# Editing a minibinder against an IS200/IS605 family transposase

The target is a bacterial IS200/IS605 family transposase.

Target sequence: MPFVKVWIHFVWSTKNRAPYLTDEIRPQVFQHIRENAQEKGIYLDFINGHTDHVHCLISLGTDQTIEKIMQLLKGESSFWINKQRLCPTKFGWQEEYFAVSVSEANVASVRRYIANQEEHHRTKSFEDEFAGFMQRAGFQQFKDGEN

Starting binder: QKYYSSKEVQRMIYEFPQEGGEVLIAFKKKNRIYYFFYDAKTGTNQLLVKNEDDDEFYVLARYRKR

Backbone model:
Amino acid sequence: MPFVKVWIHFVWSTKNRAPYLTDEIRPQVFQHIRENAQEKGIYLDFINGHTDHVHCLISLGTDQTIEKIMQLLKGESSFWINKQRLCPTKFGWQEEYFAVSVSEANVASVRRYIANQEEHHRTKSFEDEFAGFMQRAGFQQFKDGEN
Amino acid sequence: QKYYSSKEVQRMIYEFPQEGGEVLIAFKKKNRIYYFFYDAKTGTNQLLVKNEDDDEFYVLARYRKR
Repeated sequence: MPFVKVWIHFVWSTKNRAPYLTDEIRPQVFQHIRENAQEKGIYLDFINGHTDHVHCLISLGTDQTIEKIMQLLKGESSFWINKQRLCPTKFGWQEEYFAVSVSEANVASVRRYIANQEEHHRTKSFEDEFAGFMQRAGFQQFKDGEN
Repeated sequence: QKYYSSKEVQRMIYEFPQEGGEVLIAFKKKNRIYYFFYDAKTGTNQLLVKNEDDDEFYVLARYRKR
């Protein structure tokens, strides 16, 4: 299969944004996610984050969906974290996620951004992030049949 | 209103950059999955939504740049 160049920047957080991903366990968790991605044929270019969130840069294959990638990476990692007892209480991810495409020209810049941004203070819902993008980019909603 | 199967949306997501799309946005909130991207057949950006357990997306909204 030829390589598919659909790059996606994923963001998700811990349940209730609890700061589970301490400096002690965070590298172990991210390494495990990389290993699981490799085993499942998911092209994970870069992963980073902080105490309560994760950023991934992933290239989608033709047989992969955004939903399935999130299911496979989040589901397996939460199970593994609990099995290893890395946290004093039961670990969970928030079900919500946000994903945005990255043009081929911007992949290196986004990778650098993720690598150098250890703290992202997200107070907006992902629905609000989408609405903000629409306004900034100048997209205007219309109804079928309008000119 | 138009409906798309999940397999159709998967293909459309794979093809959107080749079809002239500039951006794809996806997010999940509660039980709903949302996709926003350019559809070359209509020449517009569309916001599609489905409930997580459903197989079909529907067109929630259509957009054009002003």

All structures and outcomes here are computed predictions, with none measured in an experiment.

## What happens with glutamine in place of the binder's Arg62 and asparagine in place of Arg64?

Prediction: The edits are expected to be neutral, so the starting design remains the reference, the best design so far. Arg62 loses its salt bridge to target Asp144, and both positions lose backbone hydrogen bonds to the target's tail. The pose shifts and binder Lys28 gains a salt bridge to target Glu95, which may compensate.

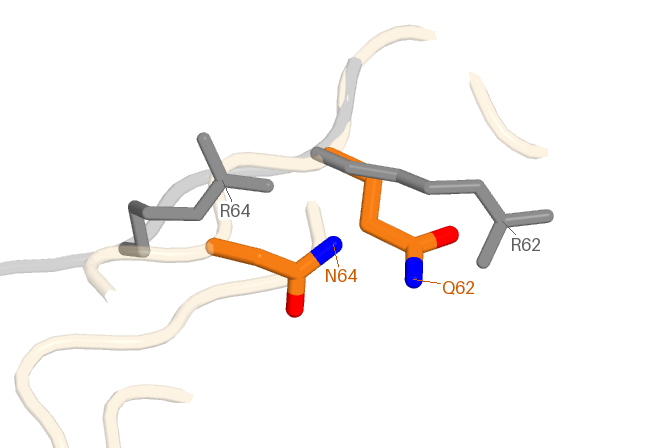
Glutamine in place of Arg62 and asparagine in place of Arg64, with the old binder laid onto the new pose (old side chains gray, new orange, target residues blue when close enough to draw). In every panel, a dashed line is a polar contact in that particular model; the text follows the consensus of the predictions, so the two can differ.

## What about arginine in place of Phe57 and glutamate in place of Arg64?

Prediction: This mutant is far less likely to bind, by the model. In the reference, Phe57 only grazes target Glu67, while Arg64 lies against target Phe142 and Asn147. The mutant cannot be placed reliably, so contacts do not reveal the cause.

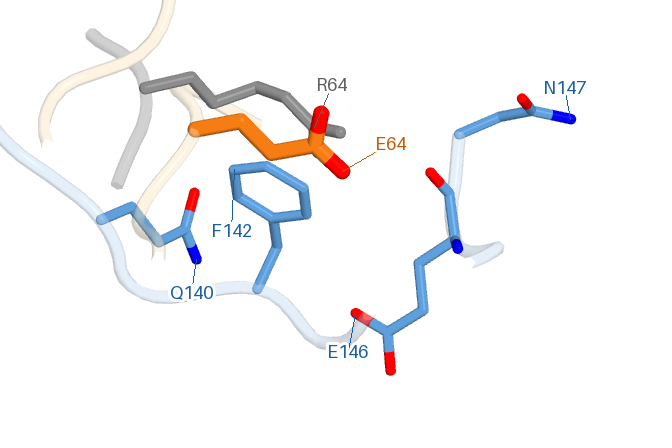
Glutamate in place of Arg64, laid onto the reference pose near target Gln140, Phe142 and Asn147.

## How do glycine in place of Lys29 and tyrosine in place of Phe36 fare?

Prediction: They are predicted to weaken binding. Glycine gives up the salt bridge to target Glu127, although binder Arg32 takes it over. Tyr36 keeps target Phe130 and Met134 but loses Phe139, and binder Ile25 parts from target Phe98 and Phe133. Looser hydrophobic packing may be the cost.

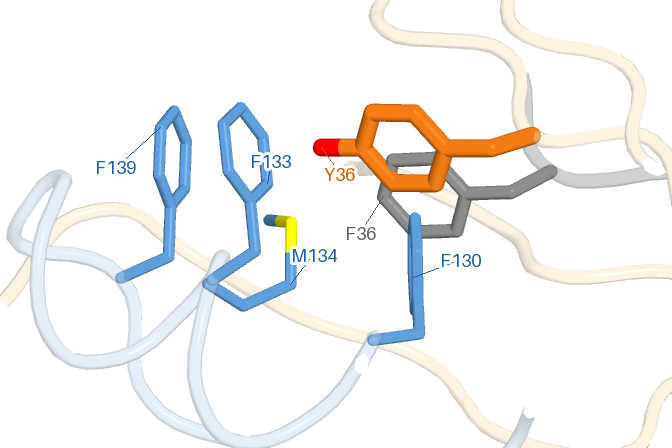
Tyrosine in place of Phe36, beside target Phe130, Met134 and Phe139.

## What follows from aspartate in place of Glu22 and arginine in place of Phe36?

Prediction: Modelled binding is about unchanged, and the reference stays. Position 22 only brushes target Ser101 either way. Arg36 trades hydrophobic contacts for a hydrogen bond to the backbone of target Ala137. The shifted pose also pairs binder Lys28 with target Glu95, perhaps offsetting the loss.

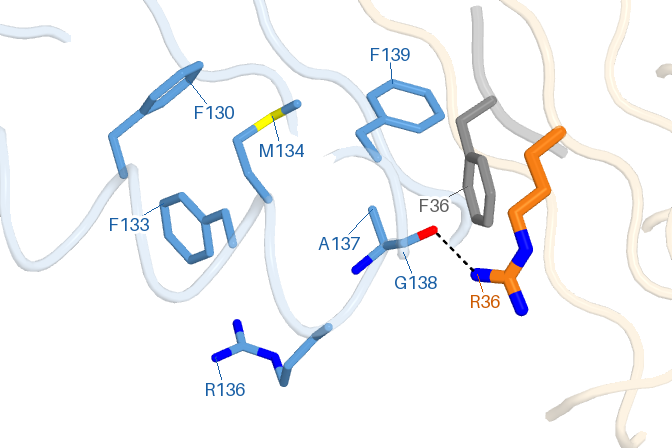
Arginine in place of Phe36, with target Phe130, Met134, Ala137 and Phe139.

## What do phenylalanine in place of Pro17 and arginine in place of Gln18 do?

Prediction: They are predicted to strengthen binding, and this mutant becomes the reference. Neither helix position had a lasting target contact. Now Phe17 rests against target Val6 and Ser101, and Arg18 reaches target Met1 and Val4. Binder Ser6, Gln10 and Tyr14 also gain hydrogen bonds to the target. The added surface probably helps, and removing proline may steady the helix, but neither edit is tested alone.

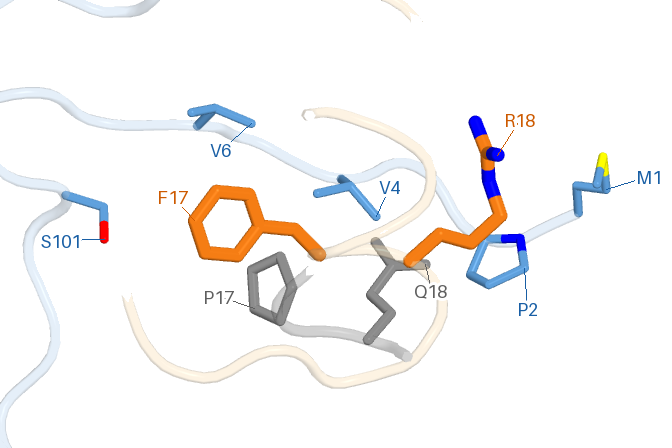
Phenylalanine in place of Pro17 and arginine in place of Gln18, with target Met1, Val4, Val6 and Ser101.

## What about tryptophan in place of Tyr35, aspartate in place of Asn45 and proline in place of Lys65?

Prediction: Together they are predicted to be strongly deleterious, with no dependable pose. In the reference, Tyr35 touches target Ile66 and hydrogen-bonds to Glu67, while the other two residues meet target Phe139. Tryptophan may fit poorly where the tyrosine hydroxyl sits, though any of the edits could contribute.

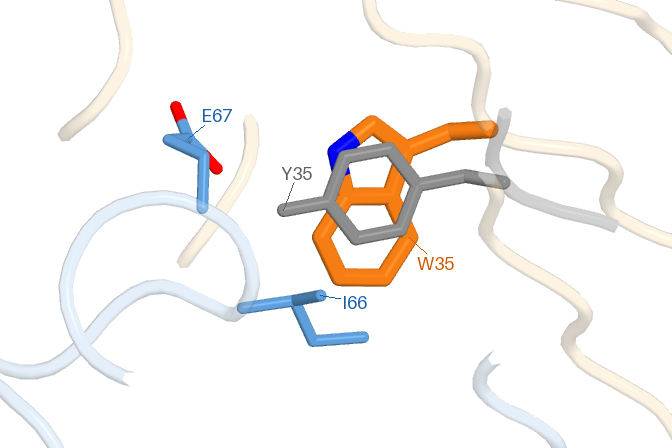
Tryptophan in place of Tyr35, beside target Ile66 and Glu67.

## What comes of alanine in place of Glu22, leucine in place of Phe27 and isoleucine in place of Tyr34?

Prediction: Binding is expected to weaken greatly. Position 22 stays peripheral, but Leu27 loses target Phe98 while keeping Phe126, and Ile34 cannot make tyrosine's hydrogen bond to target Glu127. The binder's helix also loses hydrogen bonds, suggesting a disturbance that spreads beyond the edited strands.

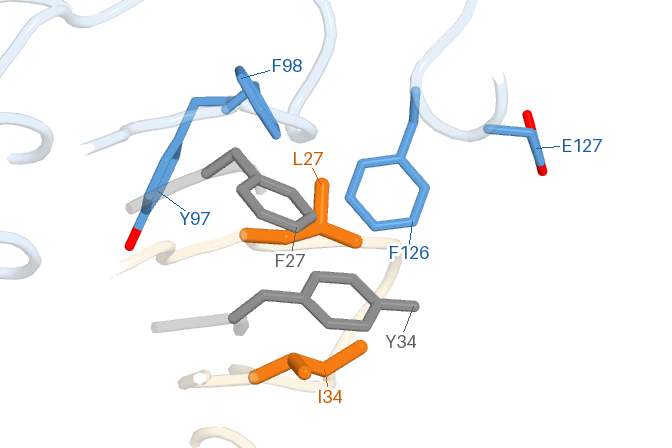
Leucine in place of Phe27 and isoleucine in place of Tyr34, with target Phe98, Phe126 and Glu127.

## How do tryptophan in place of Ile13, serine in place of Phe17 and lysine in place of Arg62 fare?

Prediction: The model makes binding much less likely. Trp13 reaches target Ile8, Ile66 and Ser101, where isoleucine hardly met the target. However, the small Ser17 keeps only target Val6, and Lys62 loses target Phe142 and Asp144. Since position 62 loses those contacts in a neutral mutant too, the helix edits seem likelier causes.

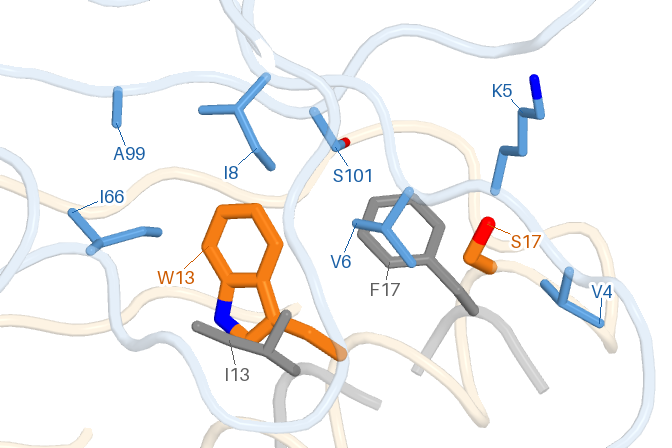
Tryptophan in place of Ile13 and serine in place of Phe17, with target Val6, Ile8, Ile66 and Ser101.

## What happens with glutamate in place of Ala26, arginine in place of Lys28 and phenylalanine in place of Tyr63?

Prediction: The edits are predicted to weaken binding sharply, leaving the pose uncertain. In the reference, Ala26 and Lys28 pair backbone to backbone with target Ala99 and Tyr97, and Tyr63 lies among target Phe130, Met134 and Phe139. Ala26 also faces target Ile66, a hydrophobic neighbor that may reject a larger, charged side chain.

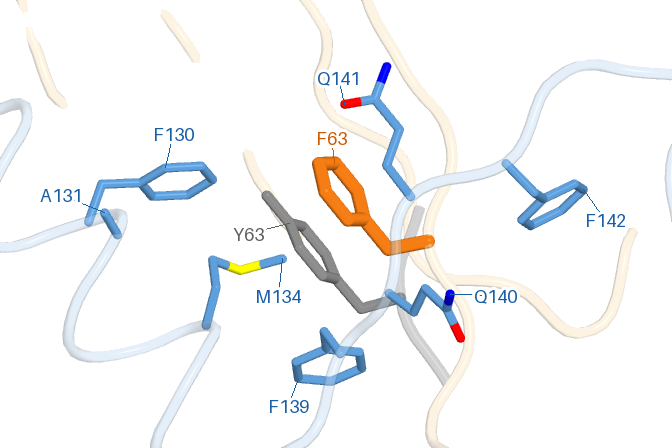
Phenylalanine in place of Tyr63, with target Phe130, Met134 and Phe139.

## What do serine in place of Phe36 and tyrosine in place of Arg66 do?

Prediction: They are predicted to be neutral and are not kept. In a shifted pose, Ser36 touches target Phe139 instead of Phe130 and Met134, and Tyr66 loses the backbone bond to target Gly138. This part of the interface appears able to rearrange at little cost.

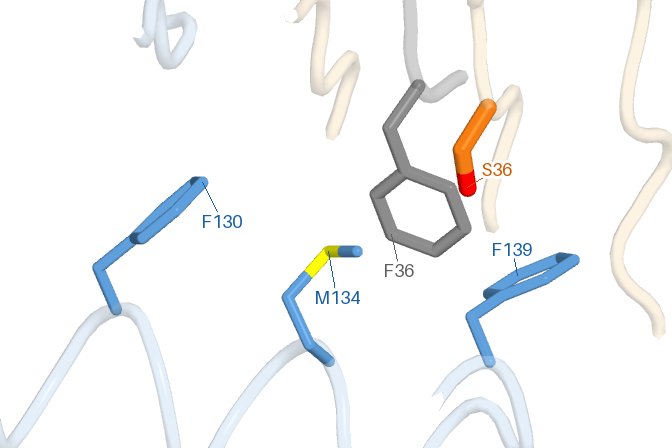
Serine in place of Phe36, with target Phe130, Met134 and Phe139.

## What about phenylalanine in place of Leu24, tyrosine in place of Lys28 and arginine in place of Lys65?

Prediction: This mutant is less likely to bind, by the model. Strand pairing survives, and each edit adds target contacts: Phe24 with Ile8 and Ile66, Tyr28 with Glu95, and Arg65 with the Ala137 backbone. Yet binder Ser6 and Gln10 lose hydrogen bonds, so the extra bulk may unseat the helix.

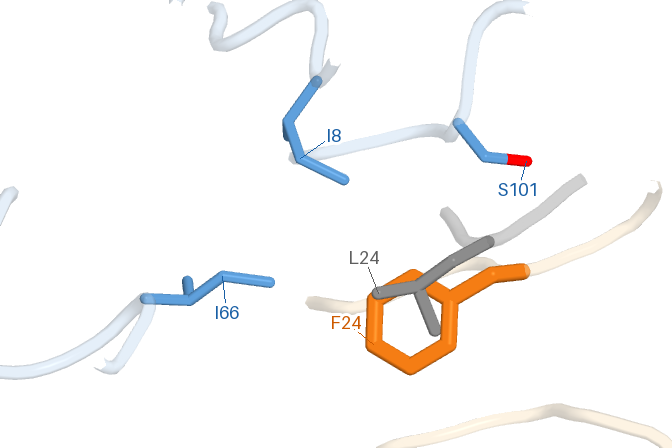
Phenylalanine in place of Leu24, with target Ile8, Ile66 and Ser101.

## What follows from arginine in place of Glu22, lysine in place of Ala26 and lysine in place of Arg62?

Prediction: A large loss of binding is predicted, and no trustworthy pose emerges. In the reference, Glu22 is marginal and Arg62 forms a salt bridge with target Asp144. As with glutamate, a long, charged residue at position 26 may not fit beside target Ile66, although neither mutant isolates that effect.

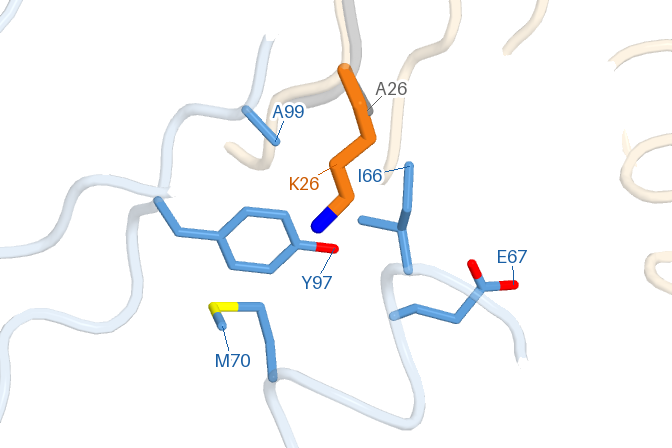
Lysine in place of Ala26, laid onto the reference pose near target Ile66, Tyr97 and Ala99.

## How do methionine in place of Ile25, phenylalanine in place of Ile33 and phenylalanine in place of Tyr38 fare?

Prediction: They are expected to be highly deleterious. Met25 adds target Val100 and Phe133, and Phe33 adds target Tyr97. Meanwhile, Phe38 leaves target Phe139 and binder Ser6 loses its bond to target Glu67. These mixed changes do not explain so large a drop.

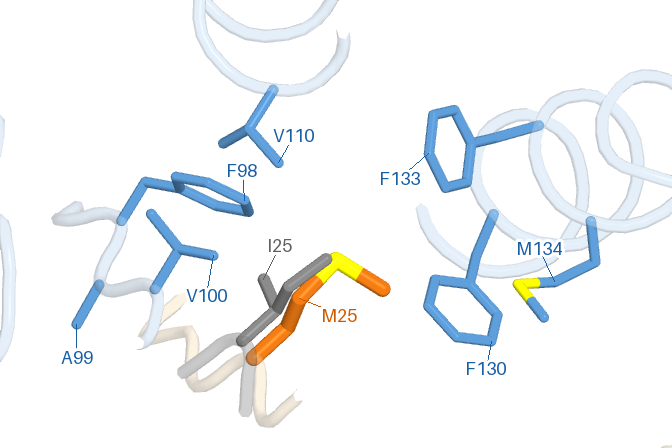
Methionine in place of Ile25, with target Phe98, Val100 and Phe133.

## What comes of glutamate in place of Phe27 and histidine in place of Lys28?

Prediction: Binding becomes far less likely in the model, which settles on no clear pose. In the reference, Phe27 nestles against target Phe98 and Phe126, and Lys28 runs along target Tyr97. A carboxylate probably suits that aromatic patch poorly, though histidine may contribute.

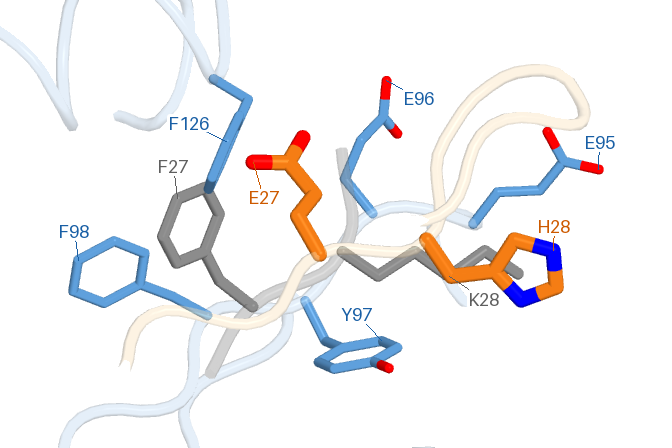
Glutamate in place of Phe27 and histidine in place of Lys28, with target Tyr97, Phe98 and Phe126.

## What about histidine in place of Gln10, phenylalanine in place of Tyr63 and tyrosine in place of Arg64?

Prediction: The edits are predicted to be beneficial, and all three pass into the new reference. Gln10 hydrogen-bonded to the target backbone at Gly61 and Gln64. His10 bonds to target Gly61 and Thr62 and also fits against Leu60, Thr62 and Thr65. As the pose shifts, Phe63 keeps only target Phe139 and Tyr64 disengages. A closer fit at the helix may outweigh those losses, but the credit cannot be divided.

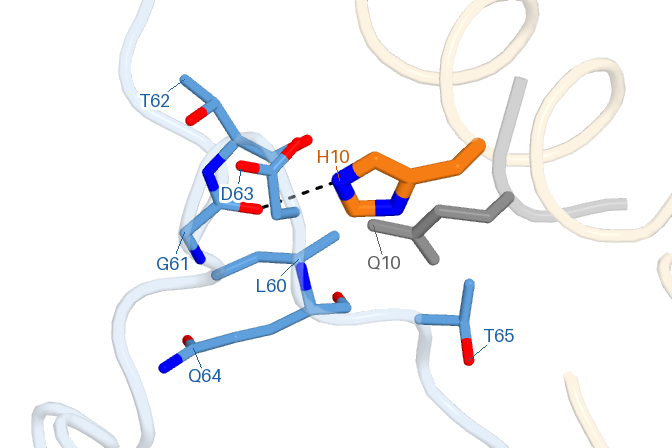
Histidine in place of Gln10, with the target loop from Leu60 to Thr65.

## What do glutamate in place of Tyr35 and valine in place of Ala61 do?

Prediction: They are predicted to weaken binding severely, and the mutant has no reliable placement. Ala61 makes no lasting target contact in the reference, whereas Tyr35 hydrogen-bonds to target Glu67. Glutamate there would probably repel that acidic partner.

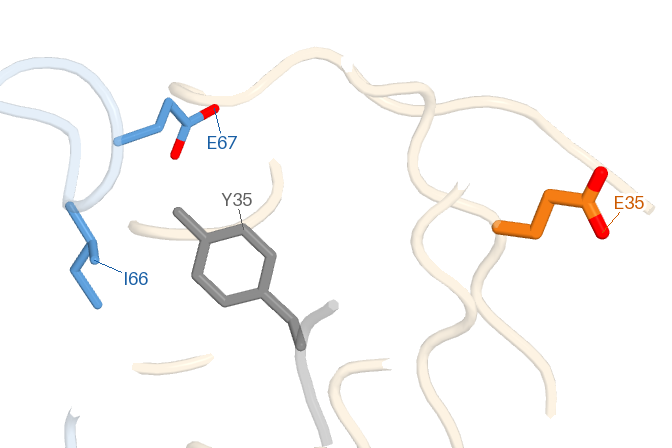
Glutamate in place of Tyr35, laid onto the reference pose beside target Ile66 and Glu67.

## What happens with valine in place of Phe27 and methionine in place of Lys28?

Prediction: This mutant is much less likely to bind, by the model. Val27 still meets target Phe98 and Phe130, and Met28 keeps lysine's contacts while adding target Glu96. Binder Ile13 loses target Val6, but the contacts explain little. Losing the ring, or the positive charge near target Glu95, may matter.

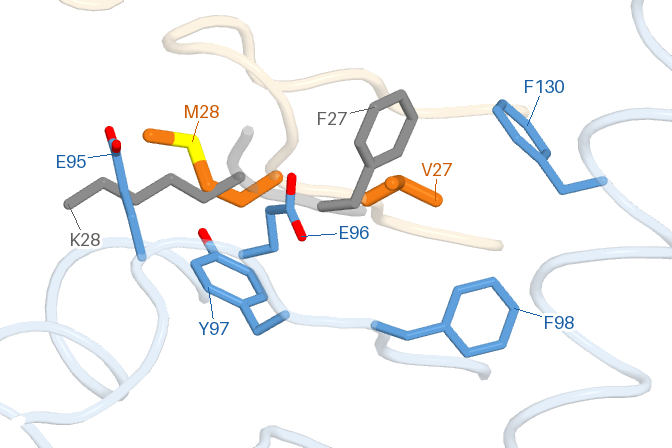
Valine in place of Phe27 and methionine in place of Lys28, with target Glu95, Tyr97, Phe98 and Phe130.

## How do phenylalanine in place of Tyr35 and threonine in place of Asn45 fare?

Prediction: The pair is predicted to be strongly deleterious. Phe35 keeps target Ile66 but, lacking a hydroxyl, loses the bond to Glu67. Position 45, previously skimming target Ala137, now meets Phe139. The pose shifts and binder Ser6 and His10 lose hydrogen bonds, suggesting that the hydroxyl helps position the binder, though it is not tested alone.

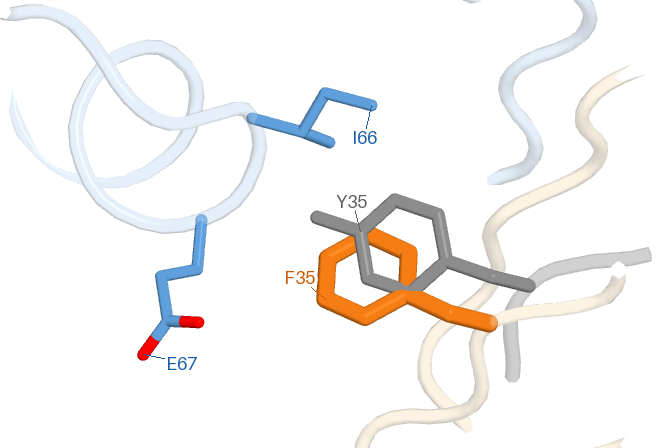
Phenylalanine in place of Tyr35, beside target Ile66 and Glu67.

## Which design comes out best?

Final binder: QKYYSSKEVHRMIYEFFREGGEVLIAFKKKNRIYYFFYDAKTGTNQLLVKNEDDDEFYVLARFYKR

This design carries His10, Phe17, Arg18, Phe63 and Tyr64. It is predicted to be far more likely to bind than the start, with a confidently modelled interface.

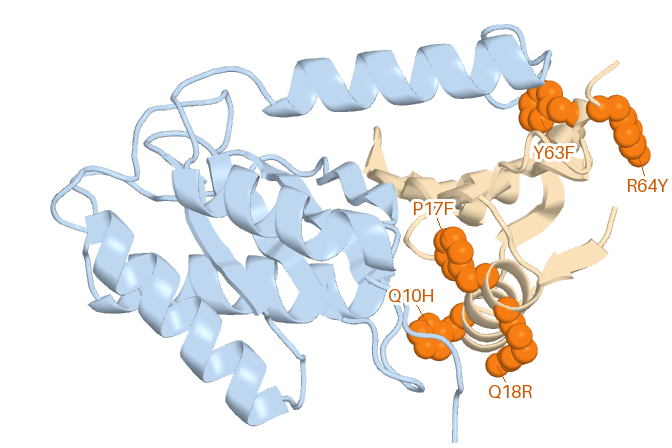
The final complex, with the target pale blue, the binder pale orange and the changed side chains as orange spheres.

## What does this target want from a binder?

The predictions favor a binder strand, residues 24 to 28, paired with the target's strand from Tyr97 to Ser101. They favor a small Ala26 beside target Ile66, hydrophobic Ile25 and aromatic Phe27 against target Phe98, and Lys28 near target Glu95. Tyr35 supplies both a ring for target Ile66 and a hydroxyl for Glu67.

On the helix, they favor hydrogen-bonding His10 at the target loop around Gly61, and aromatic Phe17, introduced with Arg18, against target Val6. Binder positions 36, 62, 64 and 66 appear more tolerant.

Although inferred from combined edits, the predictions argue against long, charged residues at position 26, replacing Phe27 or Tyr35, and adding bulk that costs the helix its hydrogen bonds to the target.